# Tuning a nanobody against a PadR domain

The nanobody covers a patch where helices, a short loop and a β-strand meet on the target, a PadR N-terminal domain-containing transcription regulator from Thermoplasmatales. Every structure and outcome here is a model's prediction of that interface, and none comes from the bench.

Target sequence: MNSDPTRERILHGLITLYILKELVKRPMHGYELQKSMFETTGQALPQGSIYILLKTMKERGFVISESSVNEKGQQLTVYHITDAGKKFLCDHSQALQLARKIIDDLLSTVDIIENRN

Starting nanobody: EVQLQASGGGLVQAGGSLRLSCAASGRTSSIYAMAWFRQAPGKEREFVTAISWSGGTTSYTDSVKGRFTISRDNAKNTVYLEMNSLKPEDTAVYYCATLEDDDYDAWKYPEVYDYWGQGTQVTVSS

Numbering runs sequentially along each chain, with no antibody scheme. Initially the nanobody binds through CDR3. Its Asp103 and Tyr104 lie along the target's strand at Gln74, Gln75 and Thr77, while Asp105, Ala106, Tyr109 and Val112 surround the target's helical Tyr51. Further along CDR3, Glu111 touches target Ile52 and Asp114 pairs with target Lys55.

Each round mutates the baseline, the best nanobody so far, and is judged against it. Mutations carry forward only when they improve on it.

## CDR3 across the helices and strand

Round 1 makes D105N and V112F, and predicted affinity is lower. Both original residues rest against target Tyr51, and the variant has no reliable placement. Lost charge or added bulk could be responsible.

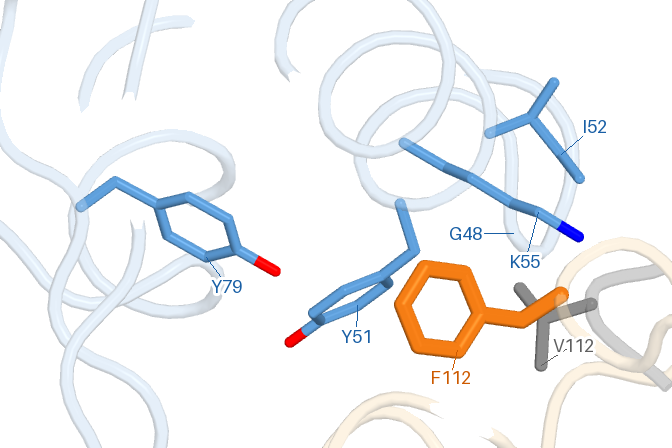
V112F near target Tyr51 and Ile52, with the old side chain gray, the new one orange and target residues blue. Only one of the repeated predictions is pictured each time, with dashes for its possible hydrogen bonds; the text goes by what most predictions agree on, which may be fewer bonds.

Round 2, Y104F with Y109R, underperforms in silico. Tyr104 hydrogen-bonds to target Gln74, and Tyr109 covers target Gln47, Gly48 and Tyr51. The mutations remove a hydroxyl and replace a flat ring with a flexible cation, leaving the pose uncertain.

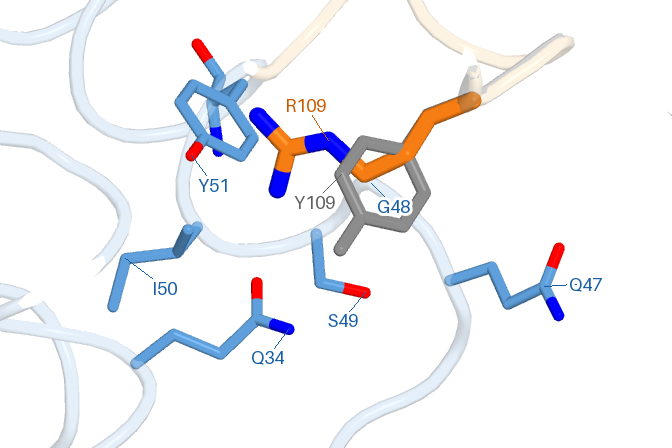
Y109R overlaid on the baseline pose, by target Gln47, Gly48 and Tyr51.

In round 3, D102I and D105I leave predicted affinity about unchanged. Ile102 reaches target Tyr51, while Ile105 keeps target Tyr31 but gives up Tyr51 and Leu76. The nanobody's Tyr32 and Asp101 gain hydrogen bonds, so gains and losses may cancel.

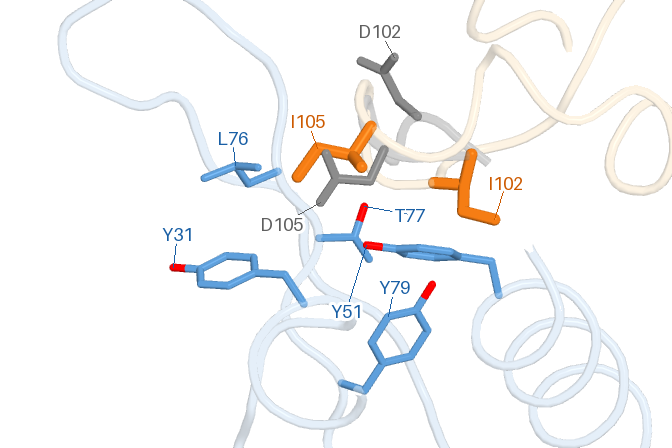
D102I and D105I near target Tyr31 and Tyr51, with the old binder overlaid on the new pose.

Round 4 pairs D103G with Y104R and is expected to give a weaker binder. No dependable pose emerges. Both positions line the target's strand, where a flexible glycine and a new positive charge could each unsettle the fit.

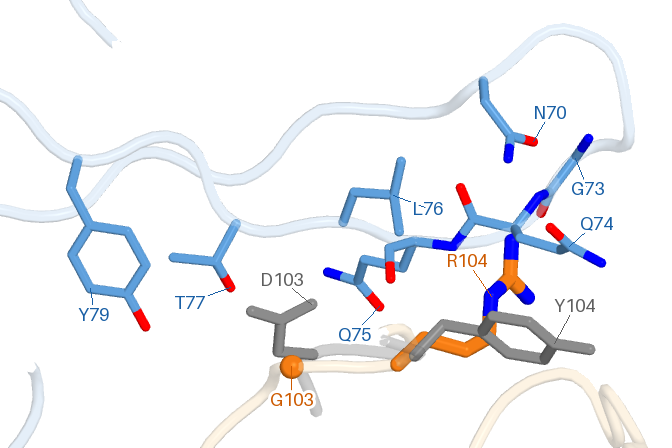
D103G and Y104R overlaid on the baseline pose, along target Gln74 to Thr77.

## The target's loop and its surroundings

Round 5 combines S54D, Y109L and E111R, with little change in predicted affinity. Arg111 forms a salt bridge with target Glu8 and a hydrogen bond to Ser49, but Leu109 loses the tyrosine's contact with target Gly48. Asp54, in CDR2, makes no lasting contact.

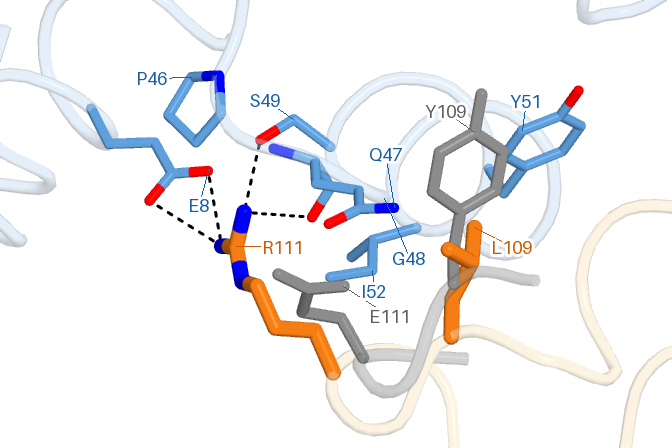
Y109L and E111R among target Glu8, Gln47, Ser49 and Tyr51.

D105T, Y109D and V112T, in round 6, are predicted to weaken binding. All three alter the cluster around target Tyr51, and the model cannot settle on a pose. Smaller or more polar replacements plausibly cover that ring less well.

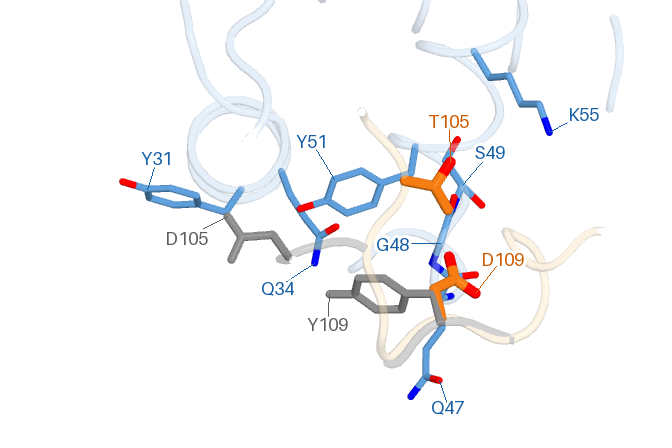
D105T and Y109D overlaid on the baseline pose, near target Tyr31, Gly48 and Tyr51.

Round 7 brings D103L, Y104R and D105S, and the variant is predicted to bind worse. It rewrites the stretch running from the target's strand to Tyr31 and Tyr51, removing acidic groups and adding a basic one. With the placement unresolved, no particular contact can be blamed.

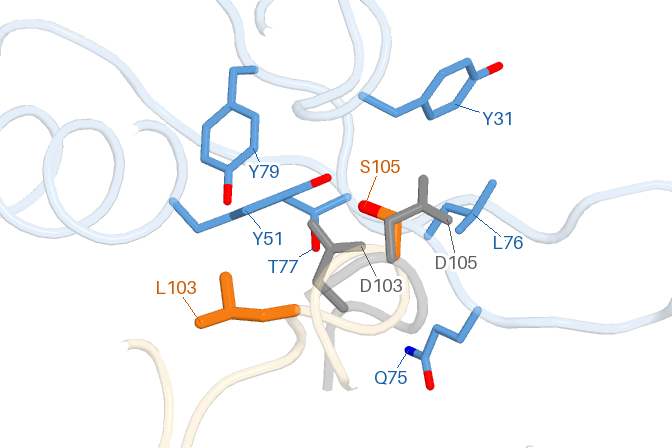
D103L and D105S overlaid on the baseline pose, near target Tyr51, Leu76 and Thr77.

With D102H, Y109V and E111S in round 8, predicted affinity falls. The pose is again doubtful. Asp102 only grazes target Gln75, so shortening the side chains that cover the target's loop and Ile52 seems the likelier cause.

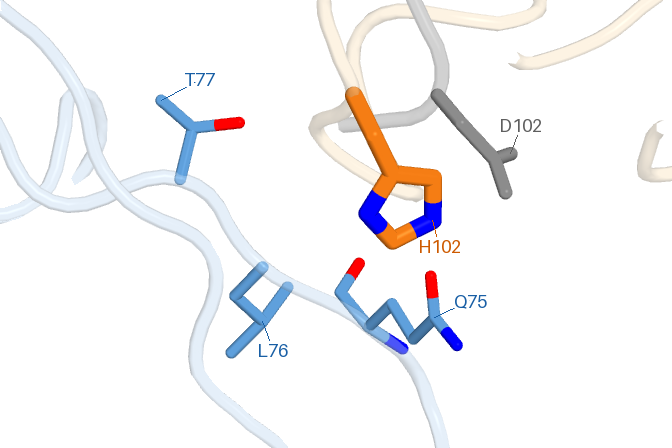
D102H beside target Gln75, Leu76 and Thr77.

## CDR3 and the target's charged residues

Round 9, with S54D, E100D and E111R, outperforms the baseline in silico. Glu100 has no steady partner, whereas the shorter Asp100 forms a salt bridge with target Lys55. Arg111 spreads over target Gln47, Gly48 and Ile52, and Asp102 pairs with target Lys58, although Tyr104 loses its backbone bond to the strand.

Round 5 shares S54D and E111R, so the difference lies in gaining Asp100, keeping Tyr109, or both. All three mutations enter the baseline.

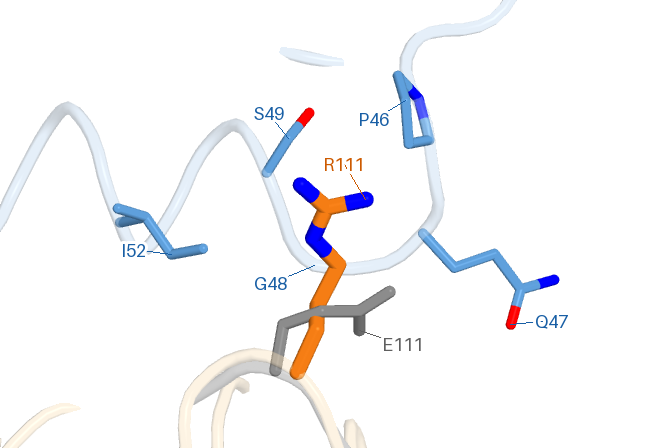
E111R beside target Gln47, Gly48 and Ile52.

Round 10 tries S29F, D101I and Y109L, yielding a weaker predicted binder. Ile101 trades a salt bridge with target Lys58 for packing against Tyr51, Ile52 and Lys55. Leu109 again misses target Gly48, Arg111 leaves Ile52, and Phe29 in CDR1 finds no stable partner. Thinner coverage of the loop may contribute.

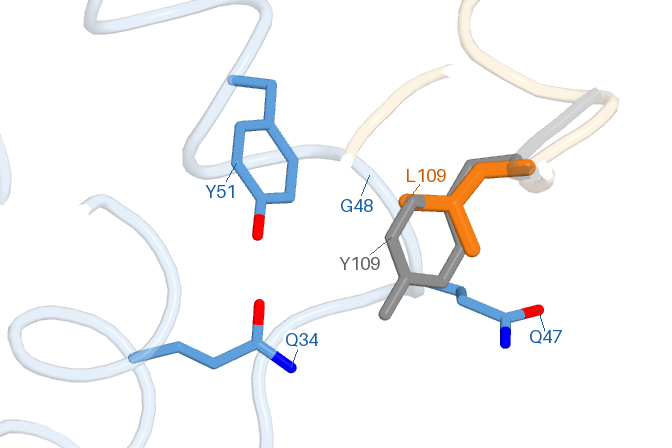
Y109L near target Gln47, Gly48 and Tyr51.

In round 11, D101S, Y104R and R111Y lower predicted affinity. Ser101 loses the bridge to target Lys58, and Arg104 lets go of target Gln75. Tyr111 shifts from target Gln47 and Gly48 to Pro46 and Ser49, apparently without making up for those losses.

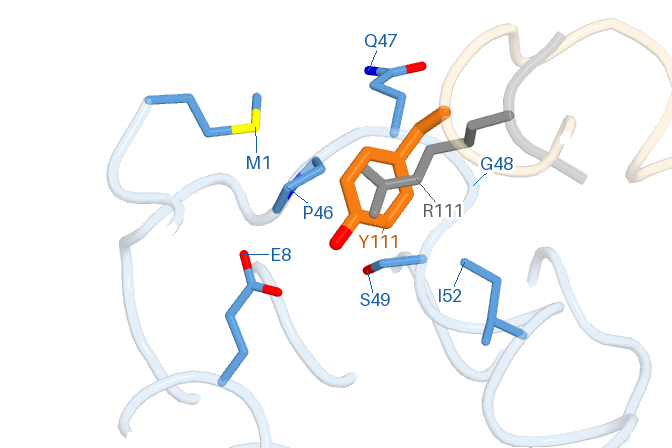
R111Y near target Pro46, Ser49 and Ile52.

Round 12 introduces D100P, D103W and D114Y, and is predicted to bind far worse. No credible pose remains. The mutations remove the carboxylates paired with target Lys55 and put a bulky indole where Asp103 hydrogen-bonds to target Tyr79, either of which could be costly.

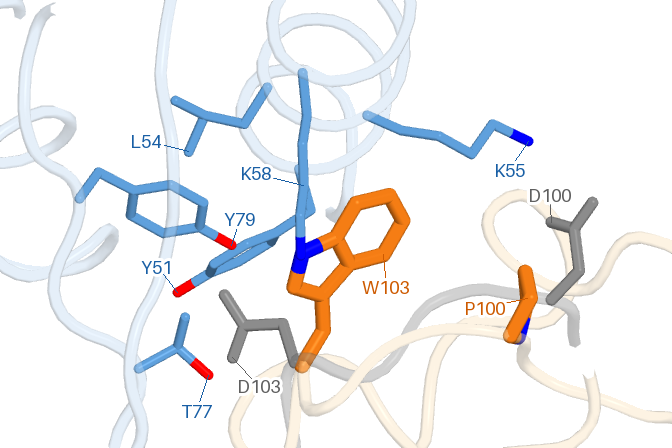
D100P and D103W near target Tyr51, Lys55 and Tyr79.

W53K and D101I, in round 13, are predicted to strengthen binding, and both join the baseline. Ile101 leaves the target's lysines to rest on Thr77, and Asp102 also releases target Lys58. Lys53 makes no steady contact, yet its CDR2 neighbors now engage the strand: Ser52 hydrogen-bonds to target Gln75, while Thr57 bonds to that residue's backbone and touches Gln74.

D101I also appears in round 10, where it sits differently, so its value seems to depend on the accompanying mutations.

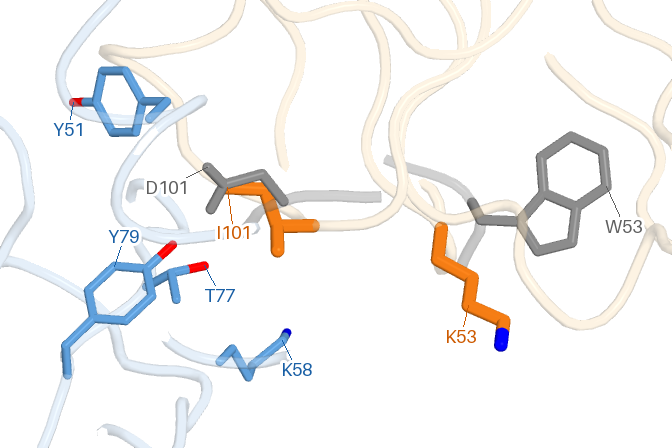
D101I and W53K with target Tyr51, Lys58 and Thr77, the old binder overlaid on the new pose.

## The strand and neighboring helices

Round 14 makes D54G and Y104A, and predicted affinity holds roughly steady. Ala104 still touches target Gln75, but Ser52 and Thr57 lose their bonds there. In exchange, Asp102 and Asp103 regain target Lys58 and Tyr79. The ring at 104 therefore seems dispensable in this setting.

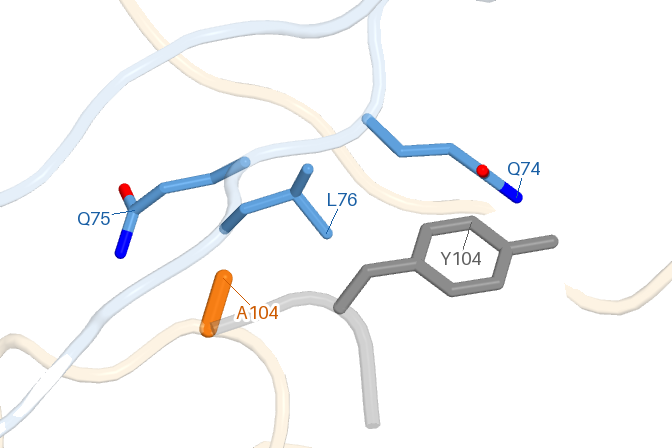
Y104A beside target Gln74, Gln75 and Leu76.

Round 15, combining S29F, W107F and D114E, is expected to give a stronger binder and becomes the baseline. Glu114 keeps the salt bridge with target Lys55, and neither phenylalanine holds a steady contact. New hydrogen bonds join Thr57's backbone to target Gln75, Asp102's backbone to that of target Thr77, and Asp103 to target Tyr51. The benefit may be indirect, through loop positioning, and cannot be assigned to one mutation.

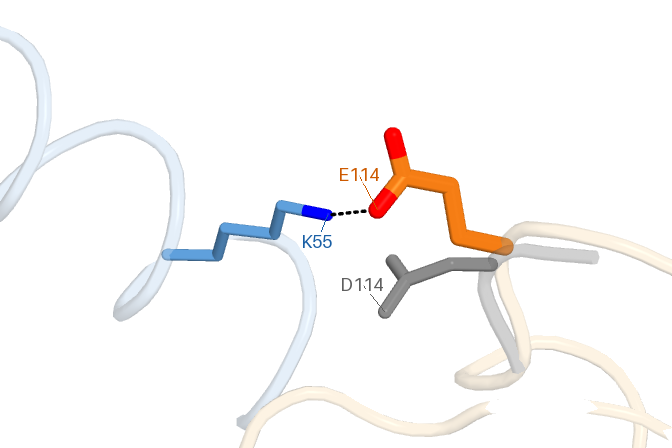
D114E beside target Lys55.

With S52G and Y104E in round 16, predicted affinity is much lower. Gly52 lacks the hydroxyl that bonds to target Gln75, Glu104 only brushes that residue, and Thr57 loses bonds to it too. Asp102 recovers target Lys58, but loosening both CDR2 and CDR3 from the strand probably outweighs that gain.

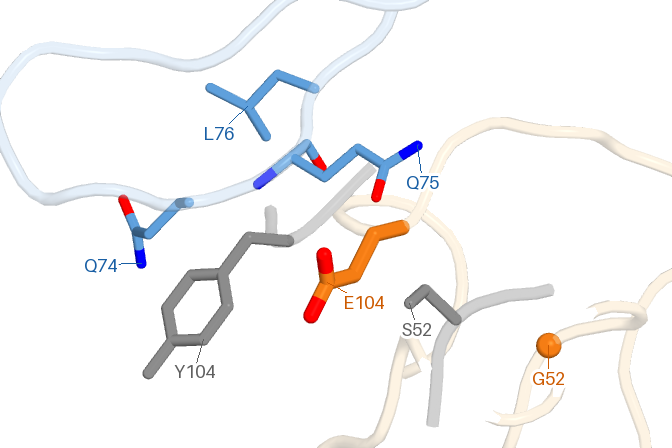
S52G and Y104E near target Gln74, Gln75 and Leu76.

Round 17 applies T57Q, D100E and D105W, and underperforms in silico. Gln57 touches target Gln75 without threonine's hydrogen bonds, and Ser52 loses its bond as well. Glu100 gives up the bridge to target Lys55, while Trp105 keeps target Tyr31 but loses Tyr51. Larger side chains seem to fit these short-range polar contacts poorly.

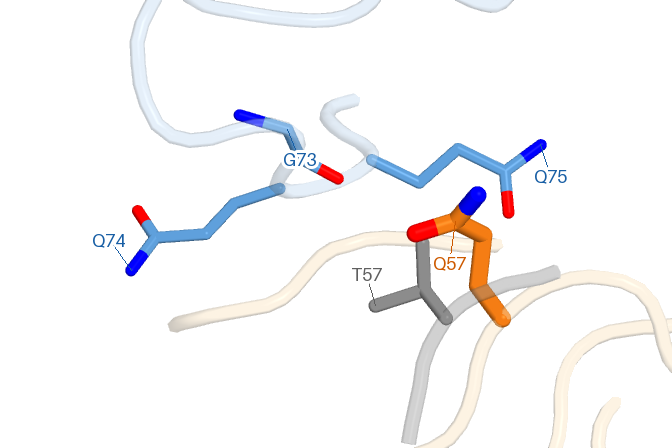
T57Q beside target Gly73, Gln74 and Gln75.

Round 18 makes D100E, D103E and Y109F, and is predicted to weaken binding sharply. Glu100 keeps target Lys55 but approaches the like-charged Glu59. Glu103 loses the hydrogen bond to target Tyr51, and CDR2 sheds strand contacts. Phe109 preserves the tyrosine's packing, which suggests, without proving, that the longer acids are responsible.

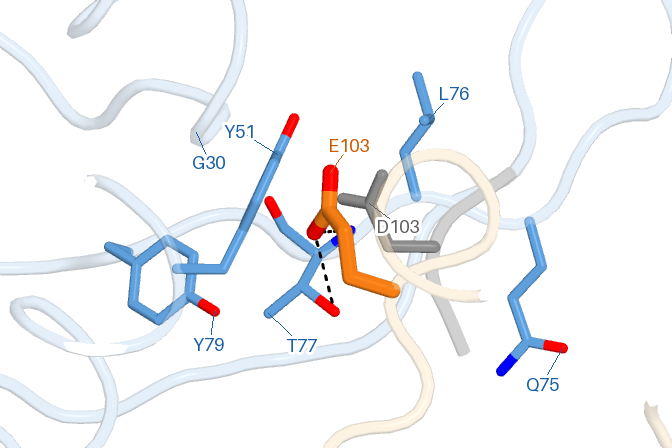
D103E among target Tyr51, Leu76 and Thr77.

## The complete interface

The best design overall comes from round 15 and is predicted to bind far better than the start, with a confidently modelled interface. It carries S29F, W53K, S54D, E100D, D101I, W107F, E111R and D114E.

Final nanobody: EVQLQASGGGLVQAGGSLRLSCAASGRTFSIYAMAWFRQAPGKEREFVTAISKDGGTTSYTDSVKGRFTISRDNAKNTVYLEMNSLKPEDTAVYYCATLDIDDYDAFKYPRVYEYWGQGTQVTVSS

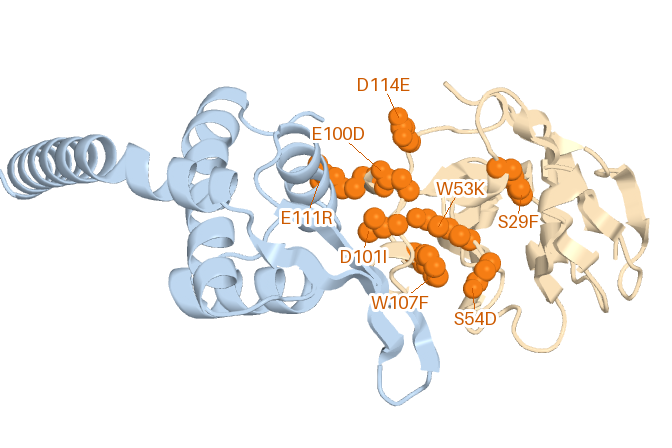
The final complex, with the target pale blue, the nanobody pale orange and the mutated side chains as orange spheres.

The predictions favor a binder that holds the target's strand with both CDR2 and CDR3. Small hydroxyl-bearing Ser52 and Thr57 suit target Gln75, while the backbone at nanobody positions 102 and 104 pairs with the strand. Position 104 can tolerate alanine, but every variant with a charge there fares worse.

Around target Tyr51, the favored arrangement uses short, hydrogen-bonding Asp103 and Asp105, with Ile101, Ala106 and Val112 supplying nonpolar packing. Tyr109 and Arg111 provide a ring and a long side chain to cover the target's Gln47 and Gly48. Target Lys55 calls for acidic partners, Asp100 and Glu114, whereas a bridge to Lys58 appears optional.

Most of these preferences are inferred from combined mutations. With that limit, the predictions argue against lengthening the aspartates at 100 and 103, stripping the acids from around target Lys55, putting a small or charged residue at 109, or disturbing CDR2's hydrogen bonds to the strand.